User: The target is protein-lysine N-methyltransferase EEF2KMT isoform X1 from Nicrophorus vespilloides, possibly a single domain of it.

Target sequence: MCDKQLEVIKKQFFCGVPVTEIDWKDFLEHLSWEDQELFIQQTVDSSDNILHPLRVSYQKAFVKYVLDRLGTSEAVHDVVYNAFGRLVATPNTGDSFKHYRVSEQLNLILKENANFISEGTTGLCTWQAGIALAEWCVQNQEIFKGKTLHLAQKLRKS

Starting antibody Fv, numbered sequentially along each chain: VH: EVQLQQSGAELVRPGASVKLSCTASGFTVTSNPMHWVKQRPEQGLEWIGRIYLRLGRIEYDPSFQGKATITADTSSNTAYLELSSLTSEDTAVYYCTRIKNYVKYLDVYWGQGTSVTVSS VL: DIQMTQSPASLSASVGETVTITCRASGNIKNFLAWYQQKQGKSPQLLVYNTNKLADGVPSRFSGSGSGTQYSLKINSLQPEDFGSYYCQHITPRGPLTFGGGTKLEVK

Predicted complex (target, then binder):
């Protein structure tokens, strides 16, 4: 398992990059049985995701993509199947989050509220607002050094 | 290149403890499954246990529970096997090995072995 | 825990003969079986993994077969370098990775 590629995939997972657009390269082809357990533990079963979950439908798509690439062999770890089963059984309701690793010292957590109605619909979308906030946080890092921010999503497509 | 370098031969007395080391090059010990195997003179191979530190995983064969303690250290890139309350039955060569089971293939690397002799 | 019963414990054969070594698991190991060769004074060397896959550099006279609880290593047309000890190991990812008791293959 390539540790550098793992960190790239984790960063993309946590900020909700569409699963087919994640930079997998050949990562899943070189994922041993124990590495599969570590991978699931570092993504969908991580404490970060348990405490501030990404949208359940996104998590299901992520694990299904992994299962589809690993195949149906007995060399697929039970933890992958168990994670998928848990997600299938989890209602796609409630609050969901995206996580942005801005720097080694700053992890931005954006809350998405399904009932929140956005204003200012002229060309601005949620991910653009998230990028703008991340850039502001980088410019103001000394305020947030070593801290995690929890922010509500304020902008939605009207 | 992957290599496993084990510590030198040990001569120890009954009742004592010994700690064997296995230093890796070409990969990170704590991000890989590391196994220990015992081979008594003129006898077969016995799996002792494994550690995958980054997973927080340590497992032992039931027959080595209480006899063996497996640890690993990130800074020295070294896995360890400690054997306690030594008896003549502990006289053996001890191997460290990395066994990785991929979906399509298996990678196995063995250390050179460390001879432990328990005598009075 | 899975126990591996390997037979025979020793075997005498001549160069050019064909031999078969067997391994029985106490439970279904789903083709997660490896075979090792060990020469006197050396570390074991992987021959076969996942029942029937040859490790790199292993001659085609070696073949593995089996399923479920019963597995075999066959050596066709023995060569002088094939004498030594052979071990099966279940490599089922969860739980102990136990070895068979070994087979010492000696020249007749």
């Amino acid at each position: 398992m390539c540790d550098k590629q793992l960190e790239v995939i984790k960063k993309q997972f946590f900020c909700g990059v569409p699963v087919t657009e994640i930079d997998w390269k050949d990562f899943l082809e070189h994922l041993s049985w124990e590495d599969q357990e570590l991978f699931i533990q570092q993504t969908v079963d991580s404490s970060d995701n348990i405490l501030h979950p990404l949208r359940v439908s996104y998590q299901k798509a992520f694990v299904k993509y992994v299962l589809d690439r690993l195949g149906t062999s007995e060399a697929v770890h039970d933890v992958v199947y168990n994670a998928f089963g848990r997600l299938v059984a989890t209602p796609n309701t409630g609050d969901s989050f995206k996580h942005y690793r801005v720097s080694e010292q700053l992890n931005l957590i954006l809350k998405e509220n399904a009932n929140f109605i956005s204003e200012g619909t002229t060309g601005l979308c949620t991910w653009q607002a998230g990028i703008a906030l991340a850039e502001w946080c980088v410019q103001n890092q000394e305020i947030f050094k070593g801290k995690t921010l929890h922010l509500a999503q304020k902008l939605r497509k009207s | 290149e992957v290599q496993l370098q084990q510590s030198g031969a040990e001569l120890v007395r009954p009742g004592a403890s010994v700690k064997l080391s296995c230093t890796a090059s070409g990969f990170t010990v704590t991000s890989n499954p590391m196994h220990w195997v015992k081979q008594r003179p003129e006898q077969g191979l016995e799996w002792i246990g494994r550690i995958y530190l980054r997973l927080g995983r340590i497992e032992y064969d039931p027959s080595f529970q209480g006899k063996a303690t497996i640890t690993a250290d990130t800074s020295s890139n070294t896995a360890y096997l400690e054997l306690s309350s030594l008896t003549s039955e502990d006289t053996a060569v001890y191997y460290c090995t990395r066994i990785k089971n991929y979906v399509k293939y298996l990678d196995v690397y063995w250390g050179q072995g460390t001879s432990v002799t328990v005598s009075s | 825990d899975i126990q591996m019963t390997q037979s025979p414990a020793s075997l005498s054969a001549s160069v050019g003969e064909t031999v078969t070594i067997t391994c029985r698991a106490s439970g279904n190991i789903k083709n997660f079986l490896a075979w090792y060769q060990q020469k006197q004074g050396k570390s074991p060397q992987l021959l076969v993994y996942n029942t029937n896959k040859l490790a790199d550099g292993v001659p085609s006279r070696f073949s593995g077969s089996g399923s479920g609880t019963q597995y075999s290593l066959k050596i066709n047309s023995l060569q002088p370098e094939d004498f030594g000890s052979y071990y099966c190991q279940h490599i089922t990812p969860r739980g102990p990775l136990t070895f068979g008791g070994g087979t010492k293959l000696e020249v007749k």

Model: Every structure and outcome here is a computed prediction, unconfirmed by experiment.

User: What does heavy-chain N101F+V103P+K104R do?

Model: Predicted affinity increases, and this design becomes the incumbent. All three edits lie in CDR-H3. F101 keeps the backbone hydrogen bond to target W33, P103 rests on target L70 where valine touched A75, and position 104 still has no stable contact. Proline may stiffen the loop, but no edit can be credited alone.

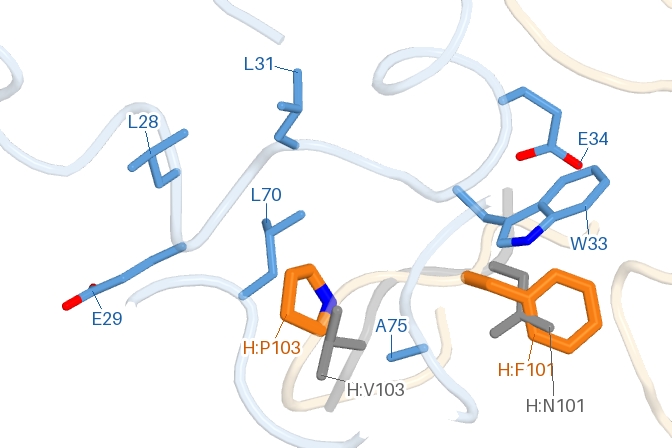
Heavy-chain V103P and N101F near target W33, L70 and A75, with old side chains gray, new ones orange and target residues blue. Each close-up shows one of several predicted models, with close polar atoms joined by dashes; the discussion ignores those that don't recur across predictions.

User: What about heavy-chain R54K+P103F with light-chain F32Y?

Model: Predicted binding is much weaker. In CDR-H2, K54 still touches target L38 but loses arginine's salt bridge to D3. F103 spreads over target L70, G71 and S73, and light-chain Y32 hydrogen-bonds to target E74. These gains may not make up for the lost bridge or the loss of proline's rigidity.

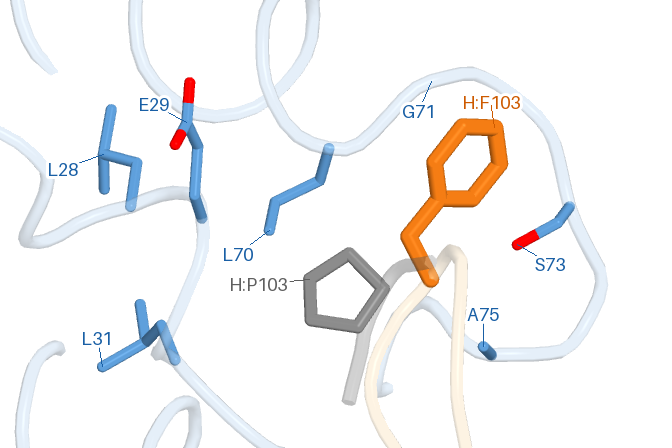
Heavy-chain P103F beside target L70, G71 and S73.

User: And heavy-chain L55H+P103I with light-chain R94H?

Model: This ranks far lower, and the complex cannot be modelled reliably, so the new contacts are unknown. In the incumbent, heavy-chain L55 and P103 touch target E37 and L70. Light-chain R94, in CDR-L3, lies against target W33, hydrogen-bonds to the E74 and V76 backbone and pairs with D78. A shorter, mostly neutral histidine is unlikely to do all that.

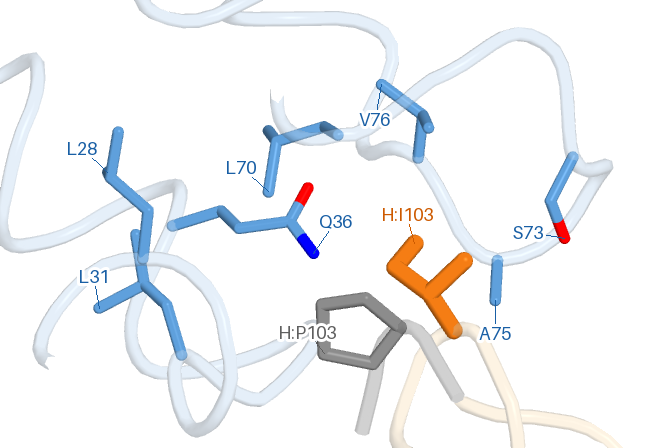
Heavy-chain P103I with target L70, S73 and A75.

User: How does heavy-chain P103F+Y105R with light-chain P93K fare?

Model: It is predicted to be strongly deleterious. Heavy-chain F103 leaves target L70 and only grazes E29, while R105 loses tyrosine's hydrogen bond and packing with target H30. Light-chain K93 reaches target V76, H77 and D78, but neighbouring R94 loses its W33 contact and backbone bonds, so the lysine seems to displace existing interactions.

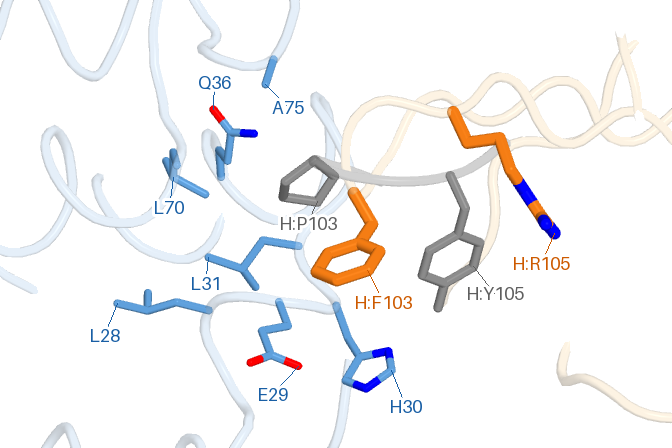
Heavy-chain P103F and Y105R near target E29, H30 and L70.

User: What happens with heavy-chain S31G+Y102D+Y105R and light-chain R94F?

Model: Predicted affinity decreases sharply. Heavy-chain G31 gives up only a faint contact with target D35. However, D102 merely brushes the target H30–S32 stretch where tyrosine packed, and R105 again loses H30. Light-chain F94 sits against target W33 and H77, but its ring can neither form arginine's hydrogen bonds nor pair with D78.

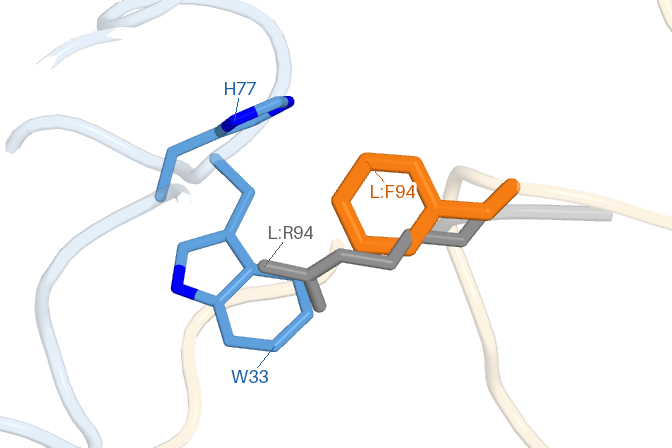
Light-chain R94F by target W33 and H77, with the old binder overlaid on the new pose.

User: Suppose we take heavy-chain L55I with light-chain P93V+R94M?

Model: That is predicted to bind far worse, with no dependable pose to inspect. Methionine lacks the charge with which light-chain R94 engages target D78, and valine replaces a rigid proline against W33. Isoleucine changes the shape offered to target E37. Any of these could contribute.

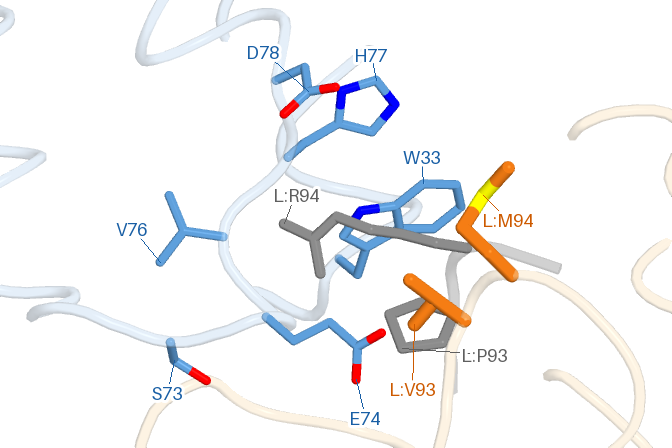
Light-chain R94M and P93V with target W33, E74 and D78.

User: What about heavy-chain S31N+Y52F+P103K?

Model: The design ranks well below the incumbent. F52 still packs against target E34 but, lacking a hydroxyl, loses the hydrogen bond to D35. N31 only skims target D35 and L38. K103 keeps target L70 and adds a bond to the R69 backbone, so the missing hydroxyl or proline is the likelier cost.

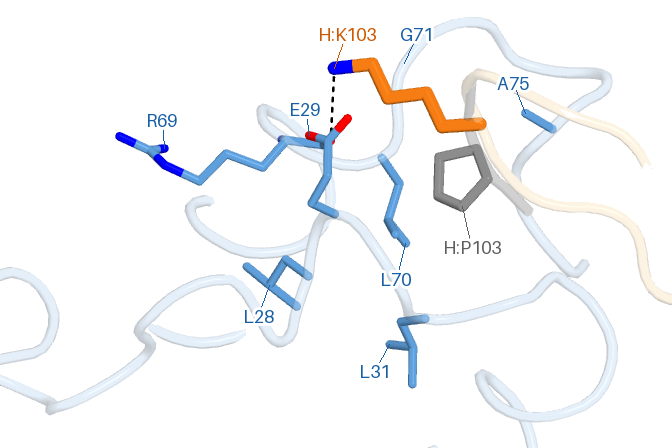
Heavy-chain P103K beside target R69 and L70.

User: And heavy-chain R50Y+F101G+Y105I with light-chain R94S?

Model: Predicted binding is far weaker, and the antibody shifts on the target. Heavy-chain Y50 gains contact with target E34, but G101 loses the backbone bond to W33, perhaps through added flexibility, and I105 leaves H30. Light-chain S94 keeps none of arginine's contacts, probably being too short.

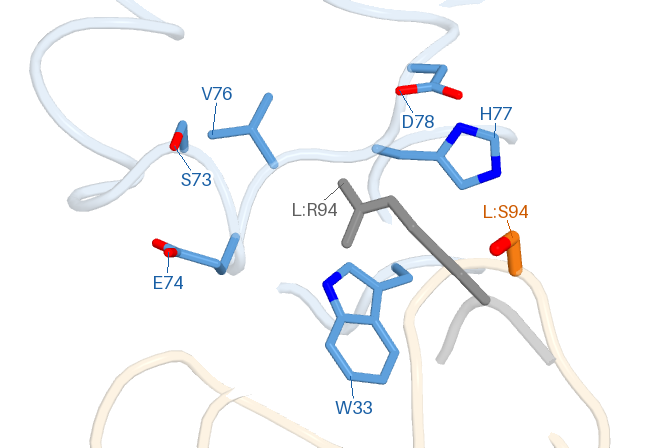
Light-chain R94S with target W33, E74, V76 and D78.

User: How about heavy-chain P33T+Y102F with light-chain R94K?

Model: This is predicted to be beneficial, and it becomes the incumbent. In CDR-H1, T33 hydrogen-bonds to target E34, which proline could only pack against. Heavy-chain F102 retains target H30 and S32, suggesting the hydroxyl is dispensable, and P103 gains a backbone bond to target S73. Light-chain K94 drops the bonds to the target backbone but keeps W33 and the D78 salt bridge, so a long, positive side chain may be enough.

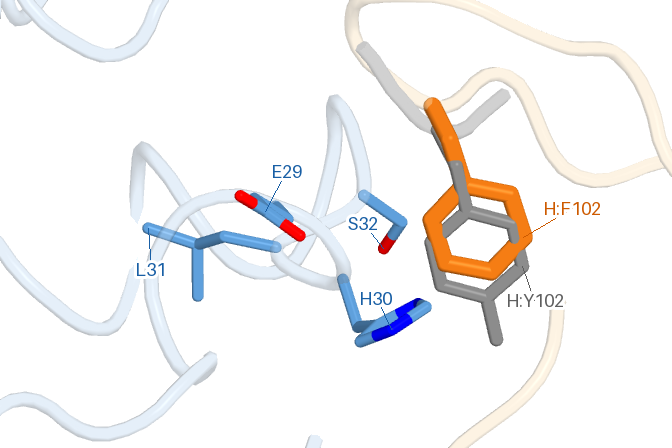
Heavy-chain Y102F beside target H30, L31 and S32.

User: What does heavy-chain Y52H+F101L+Y105Q do?

Model: Predicted affinity falls steeply. L101 preserves the backbone bond to target W33 and adds contact with A75. But H52 loses the bond to target D35, Q105 fails to hold H30, and light-chain K94 slips off W33. Being polar is apparently not enough to replace either tyrosine.

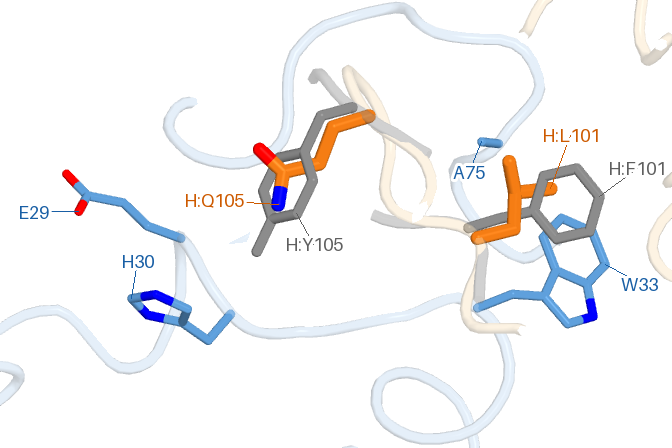
Heavy-chain F101L and Y105Q near target H30, W33 and A75.

User: And heavy-chain F101Q+P103E+Y105L with light-chain F32L?

Model: It is predicted to bind much worse. Heavy-chain Q101 loses the backbone bond to target W33, E103 trades L70 and S73 for a hydrogen bond to T72, and L105 leaves H30. Light-chain L32 still touches target E74, so the damage probably lies in CDR-H3, despite a new salt bridge from heavy-chain R50 to target E34.

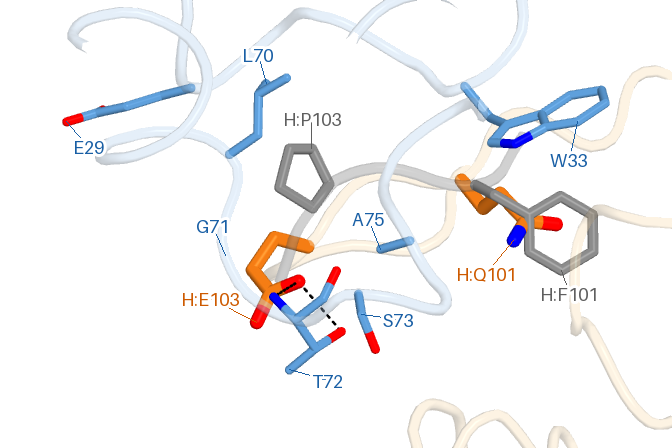
Heavy-chain P103E and F101Q near target W33, L70 and T72.

User: What about heavy-chain S31N+F102V with light-chain I91T+T92H?

Model: This ranks higher and becomes the incumbent. Heavy-chain N31 now hydrogen-bonds to target D3, and V102 fits against target H30, L31 and S32. Light-chain H92 packs against target W33 and bonds to the E74 backbone, where threonine had no lasting contact, while position 91 stays uninvolved. Heavy-chain K100 swaps its salt bridge with target D35 for a bond to the H30 backbone. S31N also appeared in a much lower-ranked design, so its value remains uncertain.

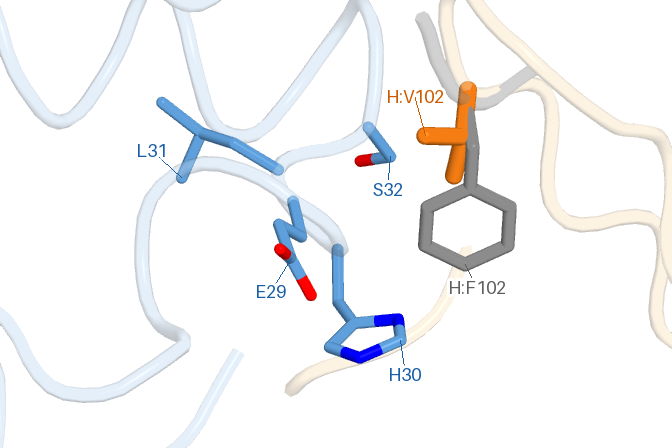
Heavy-chain F102V against target H30, L31 and S32.

User: How does heavy-chain R54E+L55I+F101G with light-chain P93G fare?

Model: The combination is predicted to be highly deleterious and yields no trustworthy pose. Heavy-chain E54 puts a negative charge where arginine paired with target D3, and I55 alters a contact with target E37 and L38. The glycines remove two rings that lay against target W33 and may loosen both loops.

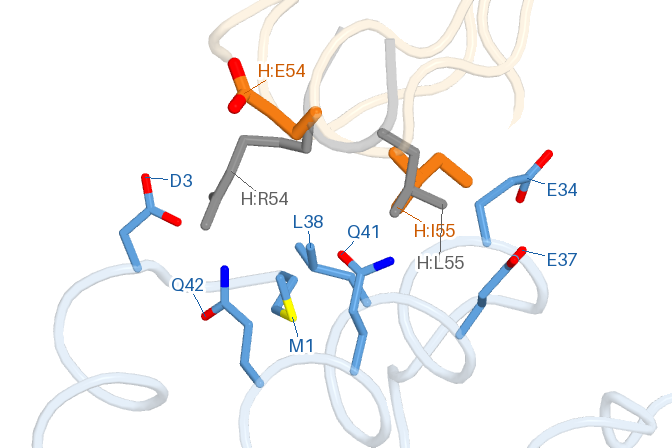
Heavy-chain L55I and R54E near target D3, E37 and L38, with the variant overlaid on the earlier pose.

User: And heavy-chain Y105R with light-chain K30L+P93S?

Model: Predicted binding is much weaker. Heavy-chain R105 loses target H30, and in CDR-L1, uncharged L30 forfeits the salt bridge to target E74. Light-chain S93 keeps its packing with target W33 and adds a hydrogen bond, but heavy-chain N31 and K100 lose their bonds to target D3 and H30.

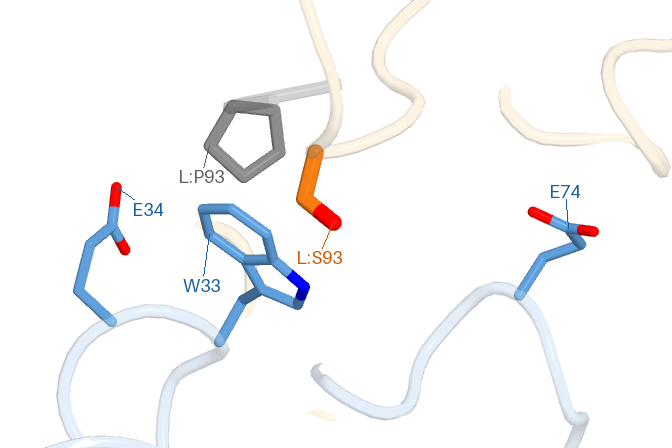
Light-chain P93S near target W33, E34 and E74.

User: Which design is best overall, and what does this target want?

Model: The best carries heavy-chain S31N+P33T+N101F+F102V+V103P+K104R and light-chain I91T+T92H+R94K. It ranks far higher than the start, with a confidently predicted interface.

Its sequence: VH: EVQLQQSGAELVRPGASVKLSCTASGFTVTNNTMHWVKQRPEQGLEWIGRIYLRLGRIEYDPSFQGKATITADTSSNTAYLELSSLTSEDTAVYYCTRIKFVPRYLDVYWGQGTSVTVSS VL: DIQMTQSPASLSASVGETVTITCRASGNIKNFLAWYQQKQGKSPQLLVYNTNKLADGVPSRFSGSGSGTQYSLKINSLQPEDFGSYYCQHTHPKGPLTFGGGTKLEVK

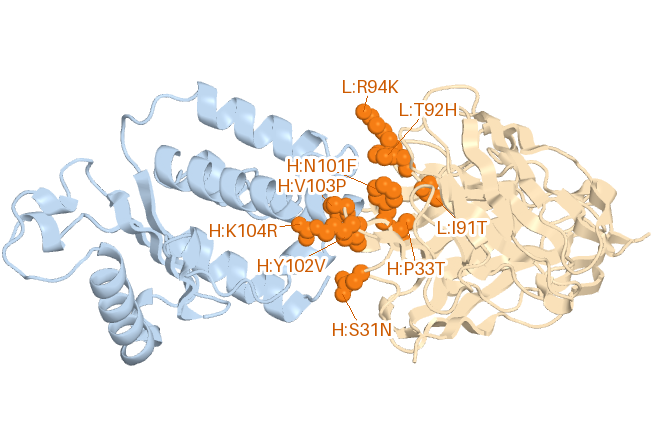
The final complex, with the target pale blue, the binder pale orange and side chains that differ from the start as orange spheres.

Because the edits come in groups, preferences at single positions are inferences. The predictions favor surrounding target W33 with heavy-chain F101 and light-chain H92, P93 and K94. Along target H30–S32, they favor an uncharged packing residue at heavy-chain 102 and tyrosine at 105, with proline at 103 shaping the loop.

The target's acidic residues call for positive charges or hydrogen-bond donors. Heavy-chain N31 and R54 meet D3, T33 meets E34, Y52 meets D35 and R57 meets E37, with L55 packing against E37 and L38. Light-chain K30 and K94 pair with target E74 and D78.

The predictions argue against removing those charges, putting acids at heavy-chain 54, 102 or 103, or putting glycine at heavy-chain 101. Every design that replaces heavy-chain Y52, L55, P103 or Y105, or light-chain P93, ranks far lower, even when it gains contacts elsewhere.